Side-chain swaps in a nanobody designed against a FlgD/Vpr Ig-like domain

The target is a FlgD/Vpr Ig-like domain-containing protein from a Poribacteria bacterium, and the sequence used here may represent a single domain of it.

Target sequence: MWDYRSVDEPSSVESRGKKLVTLGQIKRTQLFQNYPNPFNPETWIPYRLADASDVQITIYDARGTVVRQLDLGHQRAGAYQTRGRAAHWDGTNETGEKVSSGVYFYQLQADNVSLLRKMVILQ

The binder is a nanobody (VHH) of 117 residues.

Starting design: QVQLQESGGGLVQAGGSLRLSCKASGIDKDETLLTWYRQAPGKERELVALIFVDGSTFTVDSVKGRFTISRDNVQNTVYLEMNNLKPEDTAVYYCNAFDLRNLEEYWGQGTQVTVSS

In silico complex, binder last:
Amino acid sequence: MWDYRSVDEPSSVESRGKKLVTLGQIKRTQLFQNYPNPFNPETWIPYRLADASDVQITIYDARGTVVRQLDLGHQRAGAYQTRGRAAHWDGTNETGEKVSSGVYFYQLQADNVSLLRKMVILQ
Amino acid sequence: QVQLQESGGGLVQAGGSLRLSCKASGIDKDETLLTWYRQAPGKERELVALIFVDGSTFTVDSVKGRFTISRDNVQNTVYLEMNNLKPEDTAVYYCNAFDLRNLEEYWGQGTQVTVSS
């Protein structure tokens, strides 16, 4: 539904284009493919929120171990898809060490909504 | 060489149940991730359920409590038990194997699931 507008449009929607983009037009919370993918060493994780939510992204390795948690805090409904608004991961674990090349999973938790997608890092 | 064969799809009324199977050959369970995806018409393929290497599972929110992924390592088969099916579950369901050592991805041919209202 919001597929024609980037996050630059959400900032312009929030300041000058608010009437172009209404919160009622986002029907469901969505998690999109990270970009770039594969990546080295960093990637952006785009999503949309149907409702204002407390948002966290949890990154798992293939063994099911949590590698990193990104606490994005309370966010209003809207699109979070451009590099200035999307979640960002630099390919490091909680102690700042680079993770191994491989497949990882990112889980979006937005209040009661949980979504998961796969990403590949080559470093 | 990895080969994946799905079965168990079909037509079912809303509220019904199906069990999908994916027979996997040429895999090592400790070095391969097995995942169910689905693709509804006009939409991109989406992850539905995953078994991590440690045996823990994940299911996406839209099917949580209704779908269960499981694995029989003797039969080299991964299952998707689908209960309380809804019309929005209509899609082609794909088994996916991801080899963790060489980062190669393999797909089955898919099995159609159609849920009528």

The site spans several β-strands of the target and their adjoining loops. The strands present the aromatic Y60 and F105, the aliphatic V103, L116 and V120, the polar Q107 and S114, and the basic R117 and K118. Beside them lies a loop that includes A62, R63, G64 and T65. Both chains are numbered sequentially, so nanobody positions follow no antibody numbering scheme.

All structures are computed, and so is every verdict on whether a swap strengthens, weakens or maintains binding; none is measured. Each trial alters the best design so far, initially the starting design, and is compared with it.

Trial 1. The swap L100Y, in the binder's CDR3, makes predicted affinity far lower. The original leucine rests against target A62, whereas the tyrosine variant cannot be placed on the target with confidence. A plausible reading is that a large, rigid ring fits poorly beside this loop.

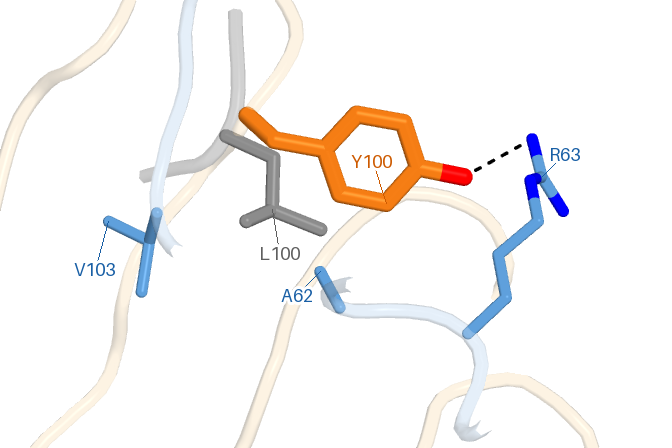
L100Y near target A62, R63 and V103, with the old side chain in gray, the new one in orange and target residues in blue. Each close-up shows one of several predicted models, with close polar atoms joined by dashes; the text follows the consensus of the predictions, so the two can differ.

Trial 2. With F98G, also in CDR3, the design ranks about the same, and the swap is not kept. The phenylalanine's contact with target V103 disappears, but binder L100 now reaches that valine. Binder Y37 loses its hydrogen bond to target K118, and binder V53 its packing against target A62. The ring seems dispensable here, perhaps because a neighbour covers for it.

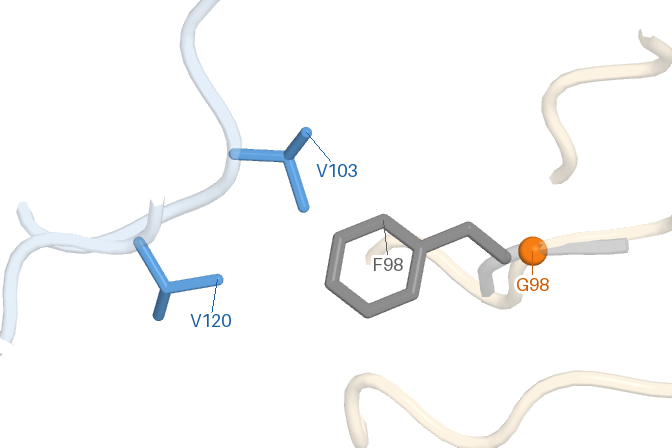
F98G with target V103 and V120.

Trial 3. V53P, in CDR2, ranks lower. The valine lies against target A62 and R63, and its backbone forms a hydrogen bond with that of A62. No reliable pose emerges for the variant. Proline has no amide hydrogen to donate and restricts the backbone's angles, either of which could upset this pairing.

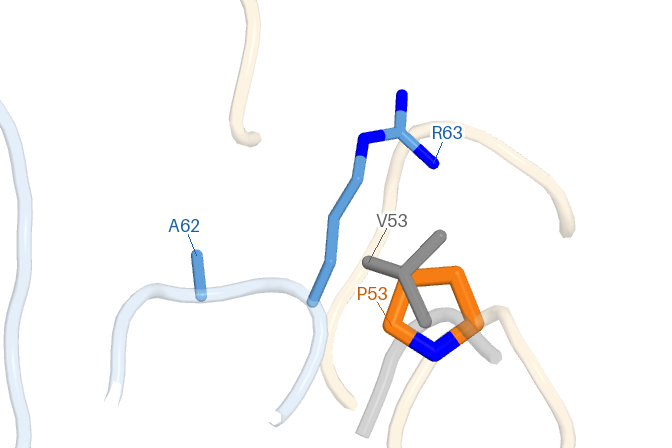
V53P beside target A62 and R63.

Trial 4. Predicted affinity is far lower for L50W. This CDR2 leucine sits against the ring of target F105, and with tryptophan in its place the modelled complex becomes uncertain. Both side chains are hydrophobic, so the likelier difficulty is the bulk of the indole.

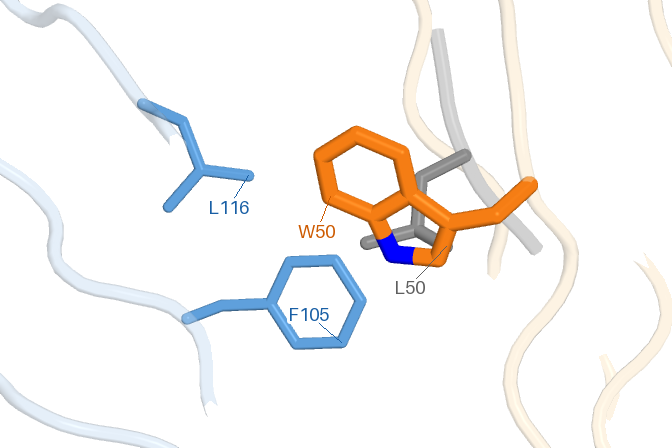
L50W with target F105 and L116.

Trial 5. The CDR3 swap L103D ranks lower. Binder L103 covers target G102, and the aspartate variant has no well-defined placement. Glycine offers no side chain to pair with a charge, so a carboxylate here may give up water with little in return.

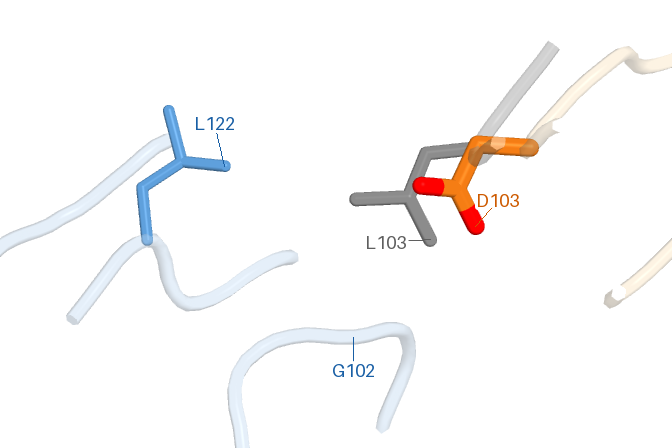
L103D near target G102 and L122.

Trial 6. L33F, in CDR1, gives lower predicted affinity. The leucine touches both A62 and F105 of the target, bridging loop and strand. An aromatic partner might seem suited to F105, yet the variant's pose is unreliable, which suggests that there is too little room for the ring.

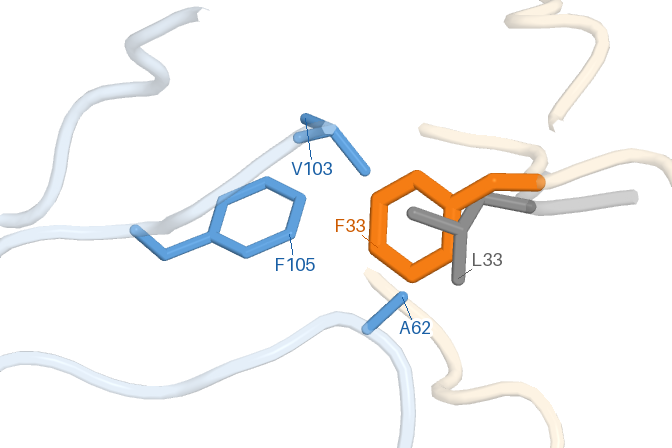
L33F among target A62, V103 and F105.

Trial 7. At the same position, L33K ranks far lower. The leucine's contacts with target A62 and F105 give way to a complex that cannot be modelled confidently. Lysine would bring a long, charged side chain into nonpolar surroundings, where its amino group is probably costly to bury.

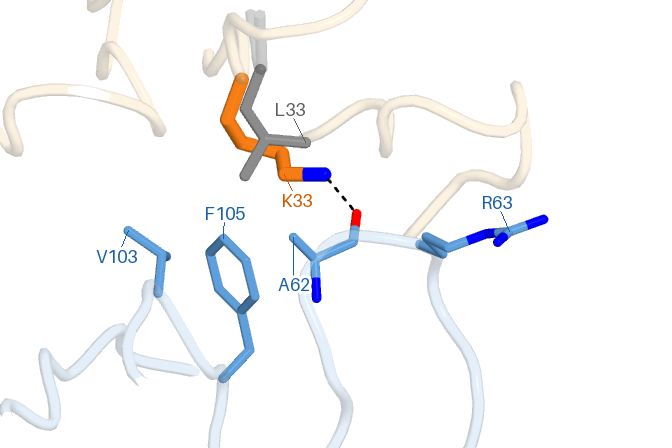
L33K with target A62, R63, V103 and F105.

Trial 8. For F98R, predicted affinity is lower. The phenylalanine lies on target V103, while the arginine variant finds no dependable pose. Since glycine is tolerated here, losing the ring is an unlikely explanation on its own. More probably, a bulky cation suits neither that valine nor the nearby target K118.

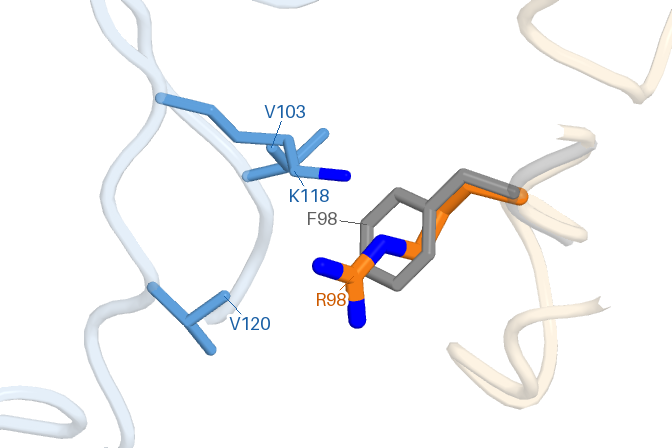
F98R laid onto the earlier design's pose, with target V103, K118 and V120.

Trial 9. The combination F58A/L103H/E105D ranks lower. Beforehand, binder F58 in CDR2 lies against target Q107 and L116, while in CDR3 L103 covers target G102 and E105 forms a salt bridge with target K118. Alanine removes a ring, histidine adds polarity and aspartate shortens the reach of the charge. The resulting pose is uncertain, and the loss cannot be assigned to any one swap.

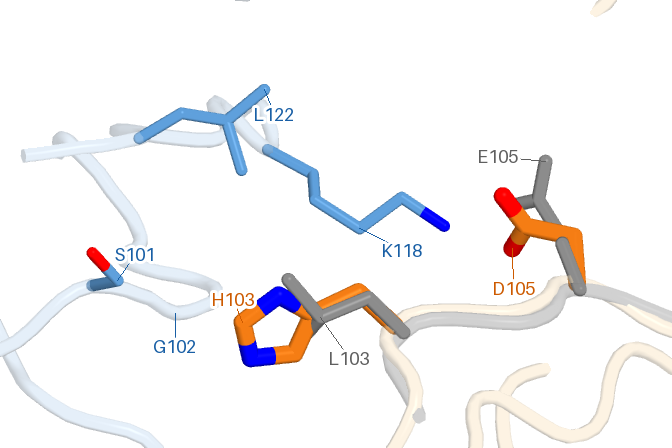
L103H and E105D laid onto the earlier design's pose, with target S101, G102, K118 and L122.

Trial 10. L33G leaves predicted affinity far lower. Glycine has no side chain to take over the leucine's contacts with target A62 and F105, and no trustworthy complex is obtained. Alongside the phenylalanine and lysine results, this suggests that the space needs filling with a nonpolar group of limited size.

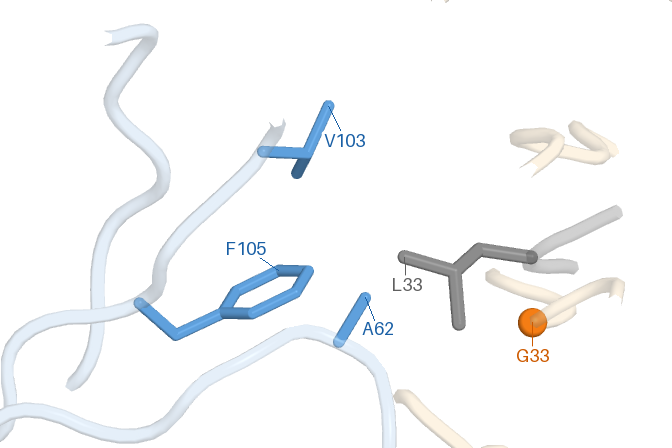
L33G with target A62, V103 and F105.

Trial 11. N96S, in CDR3, ranks level with the best design so far and is not adopted. The asparagine only grazes target K118, and serine makes no consistent contact, although binder F98 now lies against that lysine. Exchanging small polar residues at so marginal a contact appears to matter little.

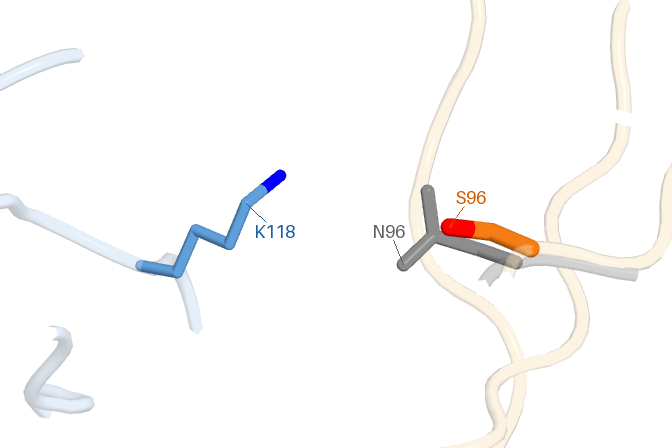
N96S near target K118.

Trial 12. The L100F variant ranks lower. As with tyrosine, replacing the leucine that meets target A62 leaves the binder's placement in doubt. Phenylalanine has no hydroxyl, so the shared problem is probably the size or shape of the ring.

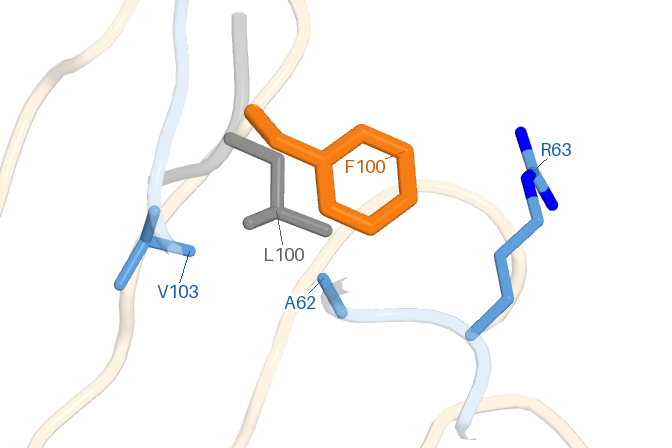
L100F beside target A62, R63 and V103.

Trial 13. With F58K, predicted affinity is higher, and this variant becomes the best design so far. The phenylalanine lay against target Q107 and L116. Lysine keeps the L116 contact and both packs against and hydrogen-bonds to target Y60, while binder V53 loses its packing against target A62. Lysine may suit this mixed surface because its methylene chain supplies nonpolar contact and its tip can find a polar partner.

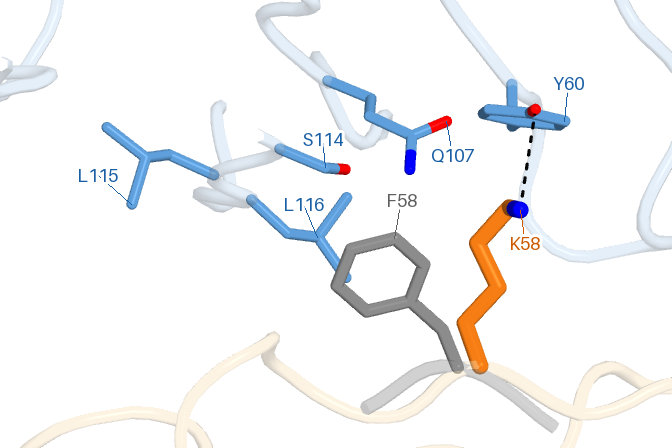
F58K with target Y60, Q107, S114, L115 and L116.

Trial 14. L33V ranks far higher and is carried forward together with F58K. In the preceding design the leucine touches only F105 of the target, whereas valine reaches A62, V103 and F105. Elsewhere, binder V53 regains target A62, binder F98 meets target G102, and binder L103 meets target S101. That a smaller residue brings wider contact suggests that the surfaces can now settle closer together. This fits the earlier swaps here, since valine is compact and uncharged but still fills space that glycine leaves empty.

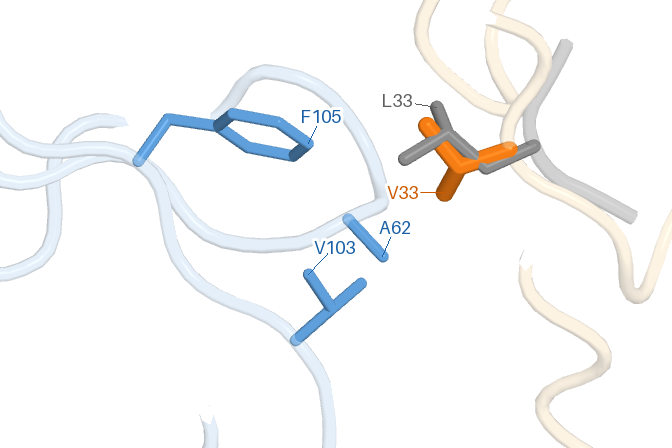
L33V among target A62, V103 and F105.

Trial 15. V53P, now made alongside F58K/L33V, gives far lower predicted affinity. The backbone hydrogen bond to target A62 is lost, as is the packing against A62 and R63. Proline makes no lasting contact and the binder adopts a different pose, consistent with position 53 helping to fix the nanobody on this loop.

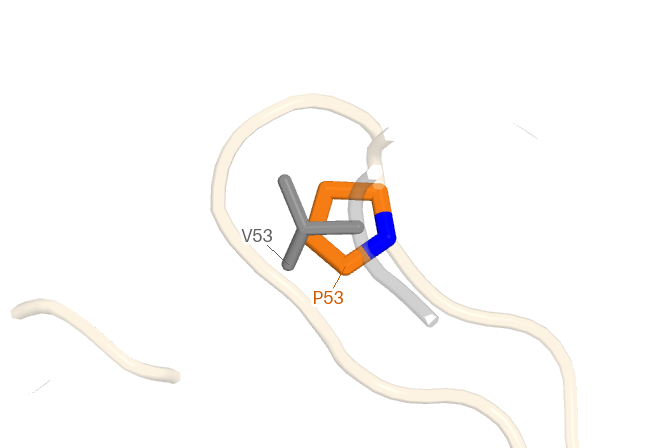
V53P with the old binder laid onto the new pose, where no target residue is close enough to be drawn.

Trial 16. F98Y ranks far lower. The phenylalanine at this stage touches target G102, V103 and V120, of which tyrosine retains only V103. Binder V33 also loses target V103, and binder L103 loses target S101. New backbone hydrogen bonds, from binder D54 to target R63 and from binder D61 to target S114, do not make up the difference. As glycine was tolerated earlier and arginine was not, the likely fault is a bulky, polar-tipped side chain on a nonpolar patch.

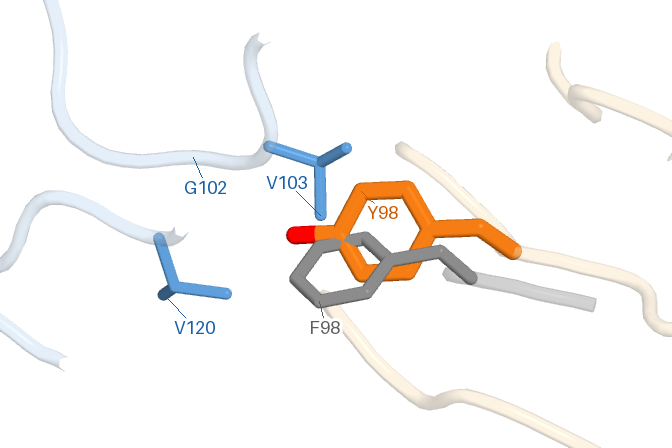
F98Y with target G102, V103 and V120.

Trial 17. Predicted affinity is lower with S56W, in CDR2. Serine merely brushes target R63 and G64, whereas tryptophan lies against target Y60 and G64 and hydrogen-bonds to the backbone of R63. Binder L103 also gains target L122. These contacts do not explain the result, but they show that a more extensive interface need not rank higher.

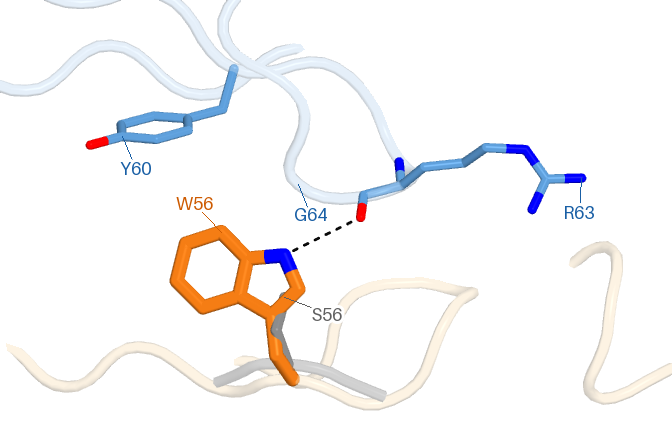
S56W near target Y60, R63 and G64.

Trial 18. Together, D54G/S56K/L100V rank higher, and all three pass into the best design so far. In CDR2, glycine gives up the aspartate's packing against target R63, and lysine, like the serine before it, only skims R63 and G64, now with T65 as well. In CDR3, the leucine's packing against target A62 becomes a light touch of valine on A62 and V103. Binder V33 loses target V103, and binder F98 loses target G102. The thinner contacts do not account for the gain, and no swap can be credited alone, although a small residue at 100 is consistent with the poor showing of rings there.

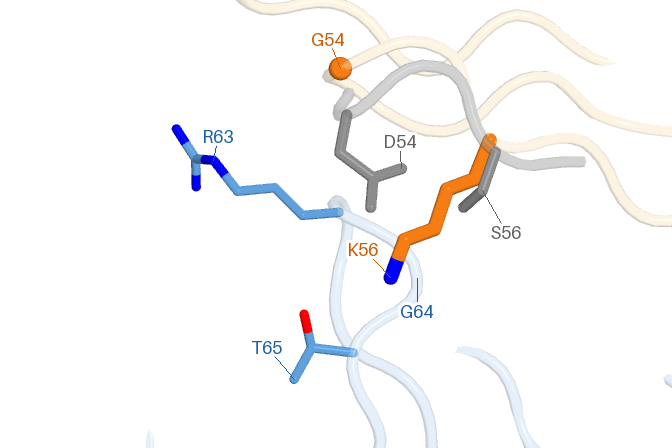
S56K and D54G beside target R63, G64 and T65.

Trial 19. On this background, V53P ranks far lower and is not retained. Proline stays only loosely in touch with target A62 and R63, and the backbone hydrogen bond is gone. Target R63 gains a backbone hydrogen bond with binder D30 and a salt bridge with binder E31, and binder V100 settles against target A62. However, binder F52, K58 and F98 lose their respective contacts with target Y60, Q107 and V120. The new polar contacts seem unable to replace the backbone pairing and the fit that accompanies it.

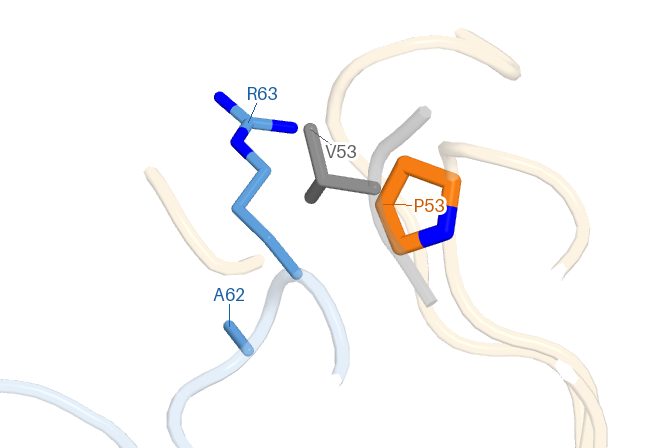
V53P with target A62 and R63.

The best design overall is that of trial 18, which carries L33V/D54G/S56K/F58K/L100V. Its predicted affinity is far higher than that of the starting design, and its interface is modelled with confidence.

Final design: QVQLQESGGGLVQAGGSLRLSCKASGIDKDETVLTWYRQAPGKERELVALIFVGGKTKTVDSVKGRFTISRDNVQNTVYLEMNNLKPEDTAVYYCNAFDVRNLEEYWGQGTQVTVSS

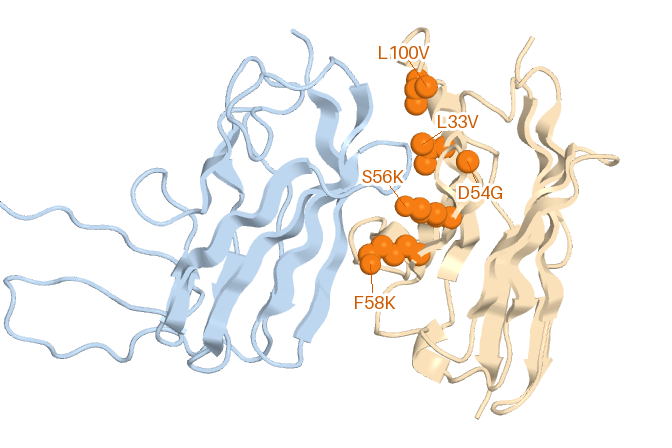
The whole final complex, with the target in pale blue, the binder in pale orange and the side chains that differ from the start as orange spheres.

The predictions favor a closely fitted nonpolar centre around target F105 and A62. Binder V33, L47, L50 and F52 all meet F105, and F52 extends across target Y60 and the A62–G64 loop. Position 33 does best with a small, branched hydrophobic residue, and position 50 prefers leucine to tryptophan. Position 53 appears to need a backbone able to hydrogen-bond with target A62, as valine's does. At 98, phenylalanine covers target V103 and V120, although glycine ranks about as well in the starting design.

Around this centre, the favored design uses polar groups with partners in reach. Binder K58 lies along target Y60 and L116 and, in the final model, hydrogen-bonds to Q107. Binder E44 and E105 form salt bridges with target R117 and K118, respectively, and binder Y37 and D61 hydrogen-bond to target K118 and the S114 backbone. None of these last four is tested alone, and G54, K56 and V100 are supported only as a group.

On the binder, the predictions disfavor proline at 53, aromatic rings at 33 and 100, tryptophan at 50 and 56, lysine or glycine at 33, arginine or tyrosine at 98, and aspartate at 103. In these models, the target favors compact side chains that fit and an intact backbone pairing over added bulk.